Mutations in a nanobody designed against a Chloroflexota TPR repeat-containing protein

The target was a TPR repeat-containing protein from Chloroflexota, possibly represented here by a single domain. The binding site lay mostly on its helices.

Target sequence: MSERAAAHIDRGWELHAQRQYEQAIEEFRKAIEVDGNAIDAYYGLGLAAKAAGRKETAIAAFEKVLTLLPTVEDRGKAQILSRLTQAHLQWLRGSNGEA

Starting nanobody sequence: DVQLVESGGGLVQPGGSLRLSCVASGFTIGDDHMGWVRQAPGKGLEWVSYILISGRTYYADSVEGRFAISRDNAKNTLYLQMNRLKPEDTAVYYCAKEYLLIYGSERGLKLIAGQGTQVTVSS

All structures, and all judgments of whether a mutation strengthened, weakened or maintained binding, were computed rather than measured. Residues are numbered sequentially along each chain, without an antibody numbering scheme, and every mutation was made in the binder.

In the starting model, binder His33, Trp47, Tyr50 and Tyr58 lay along the target stretch from Ile80 to His88. Binder Tyr99, Tyr103 and Leu111 gathered around target Trp13, and binder Arg107 formed a salt bridge with target Asp10.

The first step changed Glu106, which had no stable contact with the target, to Phe. The modelled interface deteriorated, and the starting design was retained. The new ring found no lasting partner, and binder Leu111 lost its contact with target Trp13, suggesting an indirect disturbance of the loop.

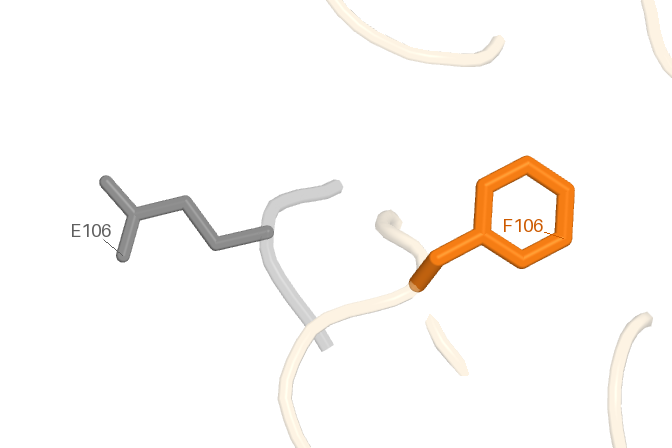
Glu106 to Phe, with the old binder overlaid on the new pose, the old side chain gray and the new one orange; target residues, blue in close-ups, are too distant to be drawn here. Only one of the repeated predictions is pictured each time, with dashes for its possible hydrogen bonds; a bond that most other predictions lack is treated as absent in the text.

The second step changed Gly104 and Gly108 to Leu. Neither glycine had consistently touched the target. Predicted binding was essentially unchanged, and the pair was not kept. Leu108 rested against target Trp13, binder Tyr103 reached target Asp40, and binder Arg107 gained a salt bridge to target Glu14. Binder Leu111, however, left Trp13, so gains and losses may have cancelled.

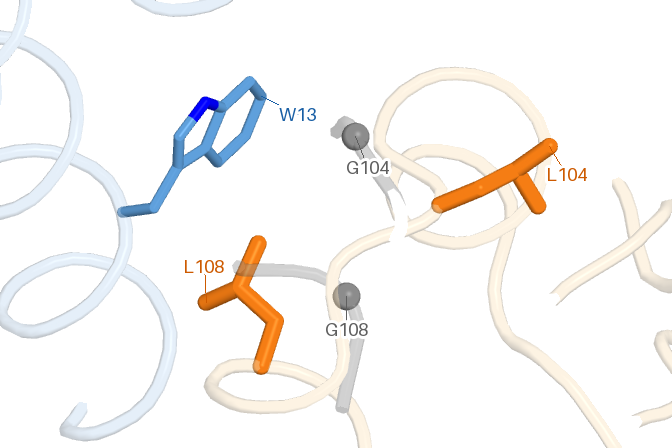
Gly104 to Leu and Gly108 to Leu with target Trp13, the old binder overlaid on the new pose.

The third step combined Leu52 to Phe with Gly104 to Trp. Leu52 had only grazed target Leu84 and Ala87, and Gly104 had no regular partner. The variant was expected to be a weaker binder and was dropped. It could not be placed reliably on the target, and either bulky ring might have been responsible.

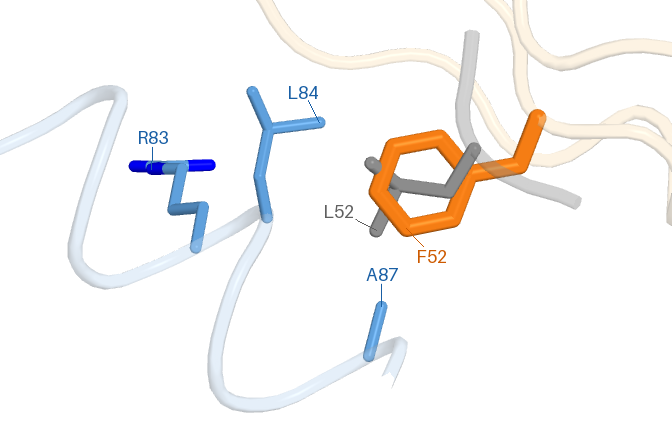
Leu52 to Phe beside target Arg83, Leu84 and Ala87.

In the fourth step, Tyr58, whose ring lay against target Arg83, was changed to Asp. The modelled interface deteriorated, so Tyr58 stayed. No dependable binding geometry emerged. Although aspartate can pair with arginine, it was probably too short to replace the broad surface that tyrosine offered.

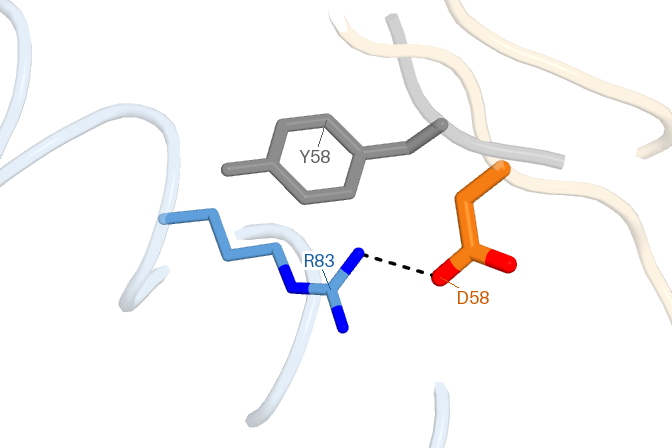
Tyr58 to Asp beside target Arg83.

The fifth step paired Tyr50 to Trp with Lys110 to Asp. Tyr50 had touched target Ile80 and Leu84 and hydrogen-bonded to Arg83, whereas Lys110 had no persistent contact. A weaker binder was predicted, and both mutations were discarded. The new contacts were uncertain. Loss of the tyrosine hydroxyl, the larger ring or the charge reversal could each have contributed.

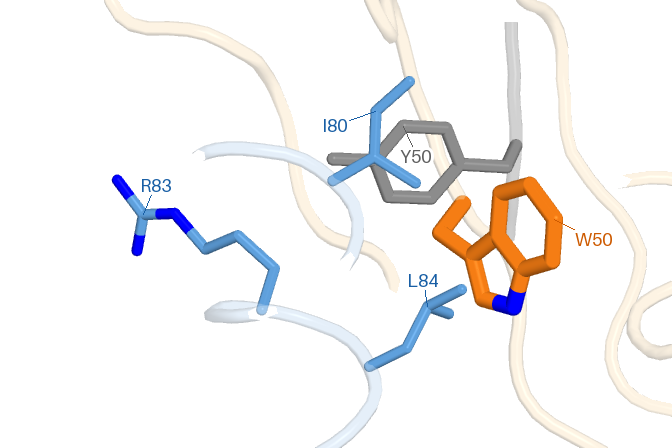
Tyr50 to Trp with target Ile80, Arg83 and Leu84.

The sixth step made Leu52 to Phe alone, again replacing the light contact with target Leu84 and Ala87. The modelled interface deteriorated, and leucine was retained. The binder's placement was unresolved, but this mutation was evidently unfavorable even without Trp104, perhaps because a rigid ring fitted poorly so near the helix.

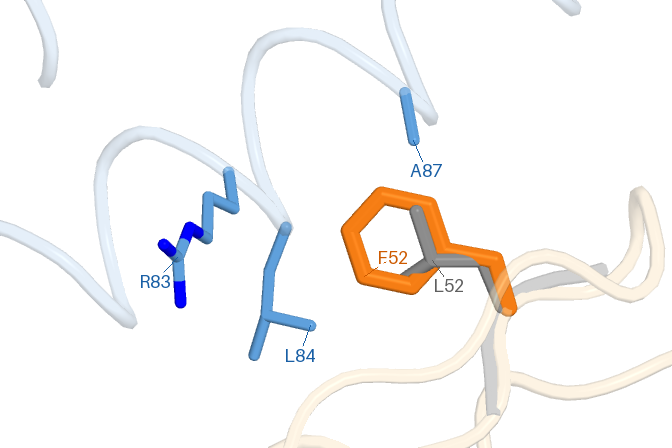
Leu52 to Phe with target Arg83, Leu84 and Ala87, the variant overlaid on the earlier design's pose.

The seventh step changed His33 to Phe and Tyr50 to Gln. His33 had lain against target Leu84 and His88 and hydrogen-bonded to the Leu84 backbone, while Tyr50 had engaged target Ile80, Arg83 and Leu84. The result was expected to be a much weaker binder and was set aside. No trustworthy pose was obtained. Phenylalanine cannot make histidine's side-chain hydrogen bond, and glutamine covers less nonpolar surface than tyrosine, so either loss may have mattered.

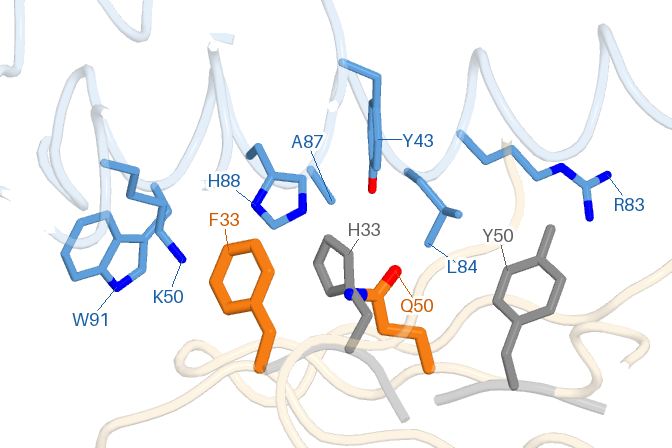
His33 to Phe and Tyr50 to Gln with target Tyr43, Lys50, Arg83, Leu84, Ala87, His88 and Trp91.

The eighth step changed binder Glu98 to Arg. The glutamate had hydrogen-bonded to target Tyr43 and His88 and also touched Leu47. The modelled interface deteriorated sharply, and Glu98 stayed. The arginine's contacts could not be established. A longer, positive hydrogen-bond donor probably suited this spot poorly, since the target groups there could donate to a carboxylate.

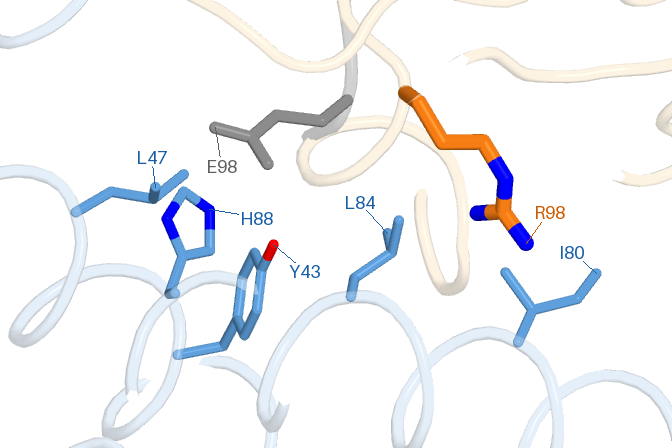
Glu98 to Arg with target Tyr43, Leu47, Ile80, Leu84 and His88, the variant overlaid on the earlier design's pose.

In the ninth step, Gly26 to Trp accompanied Tyr50 to Gln. The Gly26 backbone had hydrogen-bonded to target Arg19, and Tyr50 had met target Ile80, Arg83 and Leu84. Predicted binding weakened, and neither mutation was kept. With the complex poorly defined, strain at the former glycine could not be distinguished from loss of the tyrosine ring.

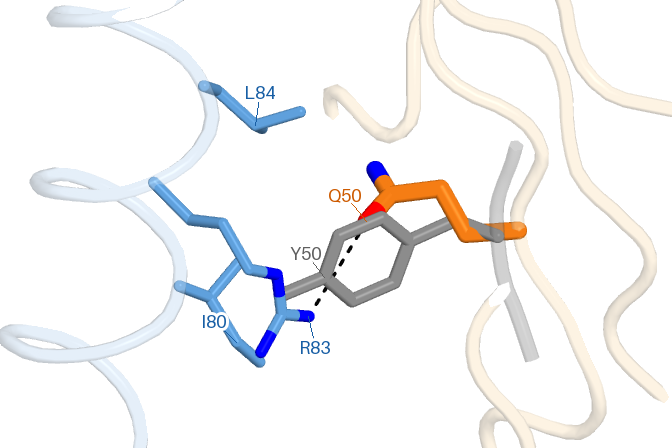
Tyr50 to Gln with target Ile80, Arg83 and Leu84.

The tenth step changed His33 to Trp and Tyr103 to Leu. His33 had engaged target Leu84 and His88, and Tyr103 had both leaned on and hydrogen-bonded to target Trp13. The modelled interface deteriorated, leaving the starting sequence as the best design so far. The variant had no reliable pose. Crowding at position 33 was plausible, but this pair did not separate it from the change at 103.

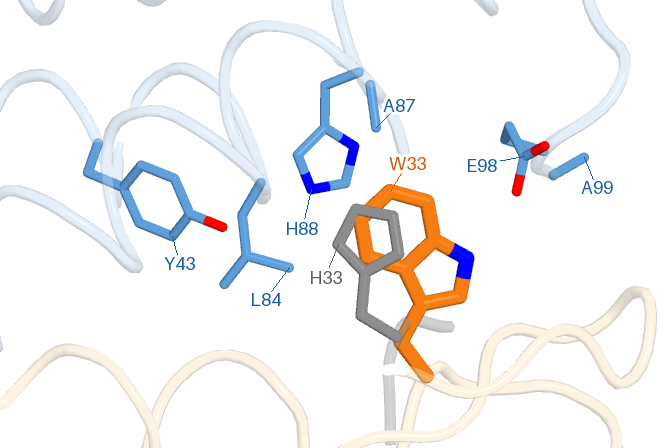
His33 to Trp with the target's Tyr43, Leu84, Ala87, His88, Glu98 and Ala99.

The eleventh step changed Ser54, which had no stable target contact, to Asp. The modelled interface improved greatly, and this became the best design so far. Asp54 itself only brushed target Gln90, but binder His33 gained a hydrogen bond to target His88, and binder Ile53 settled against target Trp91. The benefit therefore seemed largely indirect, perhaps through better seating of this loop against the helix.

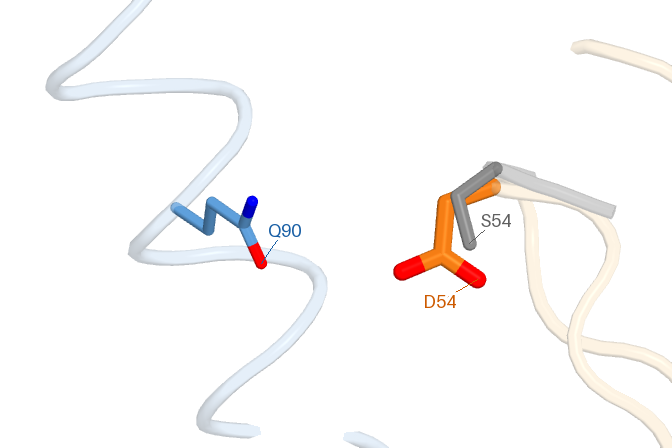
Ser54 to Asp beside target Gln90.

With Asp54 carried forward, the twelfth step changed His33 to Leu and Glu106 to Trp. His33 had been hydrogen-bonded to target His88 and the Leu84 backbone, while Glu106 lacked a steady partner. A much weaker binder was predicted, and the pair was rejected. No new contacts could be assigned with confidence. Leucine's inability to make those bonds offered one explanation, although an aromatic residue at 106 had also been unfavorable by itself.

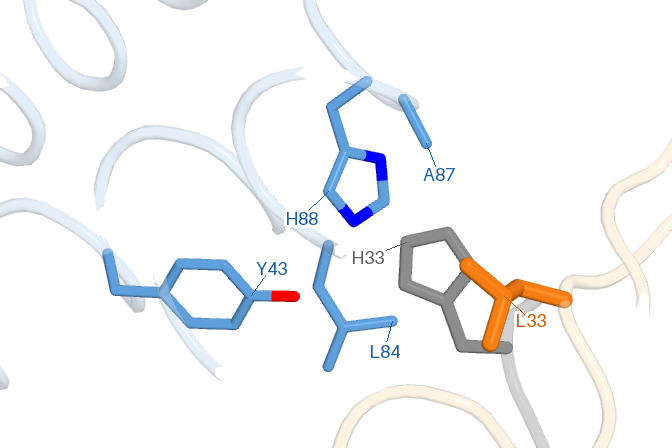
His33 to Leu with target Tyr43, Leu84, Ala87 and His88.

The thirteenth step changed Tyr99 to Met and Tyr103 to His. In the best design so far, both tyrosines lay against target Trp13 and Asp40, and Tyr99 hydrogen-bonded to Asp40. The modelled interface deteriorated markedly, and the variant was dropped. Met99 touched target Trp13 and His16, and His103 touched Trp13. Neither retained contact with Asp40, which may have contributed to the decline.

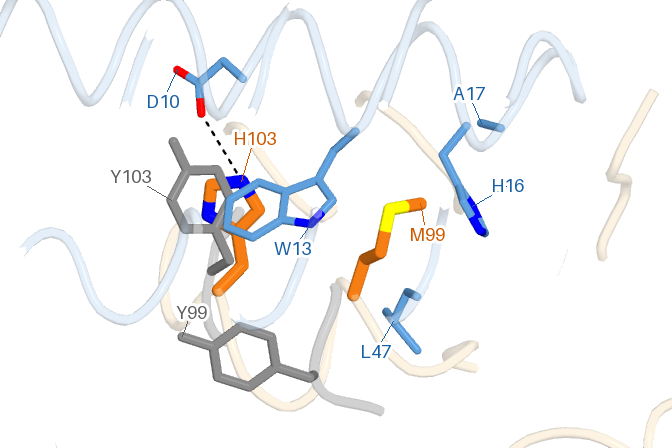
Tyr99 to Met and Tyr103 to His with target Asp10, Trp13, His16, Ala17 and Leu47, the old binder overlaid on the new pose.

The fourteenth step combined Tyr103 to Ser with Gly104 to Leu. Tyr103 had contacted target Trp13 and Asp40, and Gly104 had no lasting partner. The variant was expected to be a stronger binder and became the best design so far. Ser103 only skimmed Trp13 and Leu104 made no stable target contact, but the backbone of binder Ile102 gained a hydrogen bond to target Lys77. The pair may have reshaped the loop, though neither mutation could be credited alone. The ring at 103 was dispensable here, hinting that losing Tyr99 had mattered in the preceding step.

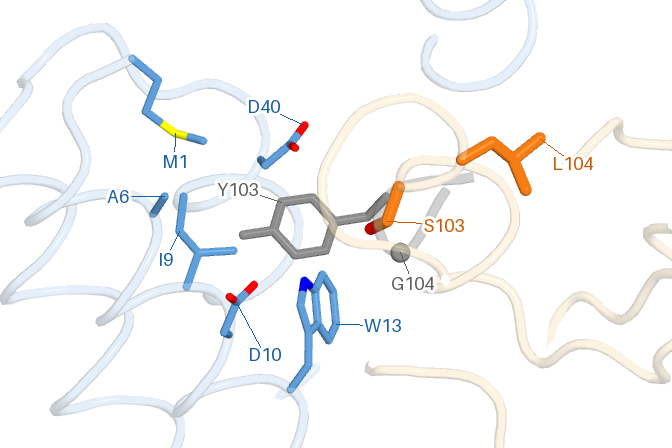
Tyr103 to Ser and Gly104 to Leu with target Met1, Ala6, Ile9, Asp10, Trp13 and Asp40.

Starting from that design, the fifteenth step changed Ile102 to Val. The isoleucine had touched target Trp13, Tyr43 and Leu81, with its backbone bonded to Lys77. The modelled interface deteriorated, so Ile102 was retained. Valine preserved the other interactions but no longer reached Trp13, suggesting that isoleucine's extra carbon helped fill this hydrophobic space.

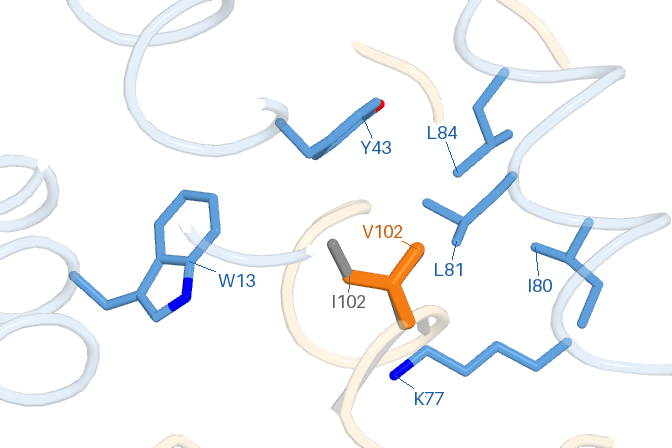
Ile102 to Val with target Trp13, Tyr43, Lys77, Ile80, Leu81 and Leu84.

The sixteenth step made His33 to Trp alone, replacing the residue that nestled against and hydrogen-bonded to target Leu84 and His88. The variant was expected to be a far weaker binder and was not kept. Its position on the target was uncertain, but the loss could now be assigned to position 33. Together with the earlier variants carrying Phe, Trp or Leu there, it suggested a need for both compact size and suitably placed hydrogen-bonding atoms.

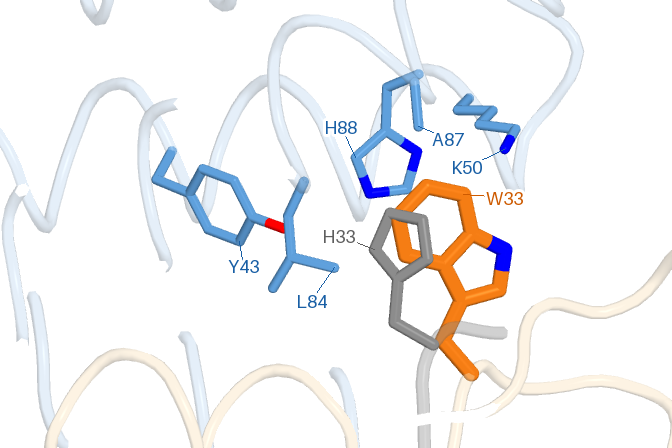
His33 to Trp with target Tyr43, Lys50, Leu84, Ala87 and His88.

The best design overall carried Ser54 to Asp, Tyr103 to Ser and Gly104 to Leu. Its interface was modelled with confidence, and it was expected to be a much stronger binder than the starting nanobody.

Final sequence: DVQLVESGGGLVQPGGSLRLSCVASGFTIGDDHMGWVRQAPGKGLEWVSYILIDGRTYYADSVEGRFAISRDNAKNTLYLQMNRLKPEDTAVYYCAKEYLLISLSERGLKLIAGQGTQVTVSS

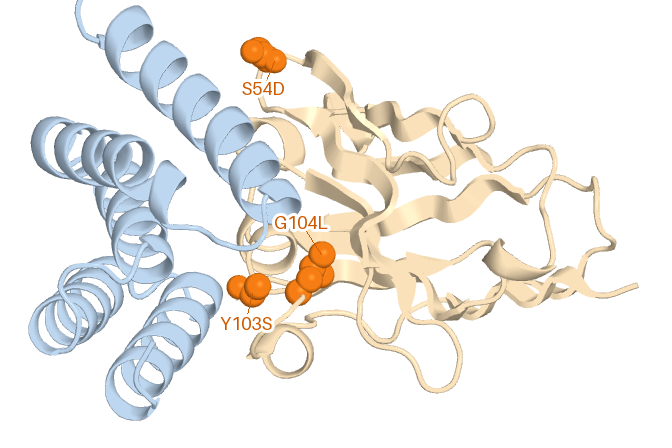
The whole final complex, with the target pale blue, the binder pale orange and the side chains that differ from the start shown as orange spheres.

Against this target, the predictions favored a polar core of binder His33 and Glu98, hydrogen-bonded to target Tyr43, His88 and the Leu84 backbone. Beside it, they favored aromatic binder residues, Tyr50 and Tyr58 along with the untested Trp47, over target Ile80, Arg83 and Leu84. Binder position 102 was best served by a hydrophobic side chain long enough to span target Trp13, Tyr43 and Leu81, and position 99 probably by tyrosine against Trp13. Binder Arg107 and Lys110 formed salt bridges with target Asp10 in the final model, although their contributions were not isolated.

At the rim, the predictions favored binder Asp54 and the Ser103 and Leu104 pair, apparently for the contacts their neighbors gained. They disfavored Trp at 33, Phe at 52 or 106, Asp at 58, Arg at 98 and Val at 102, which argued against crowding the helix, reversing the core charge or trimming the side chains at 58 and 102.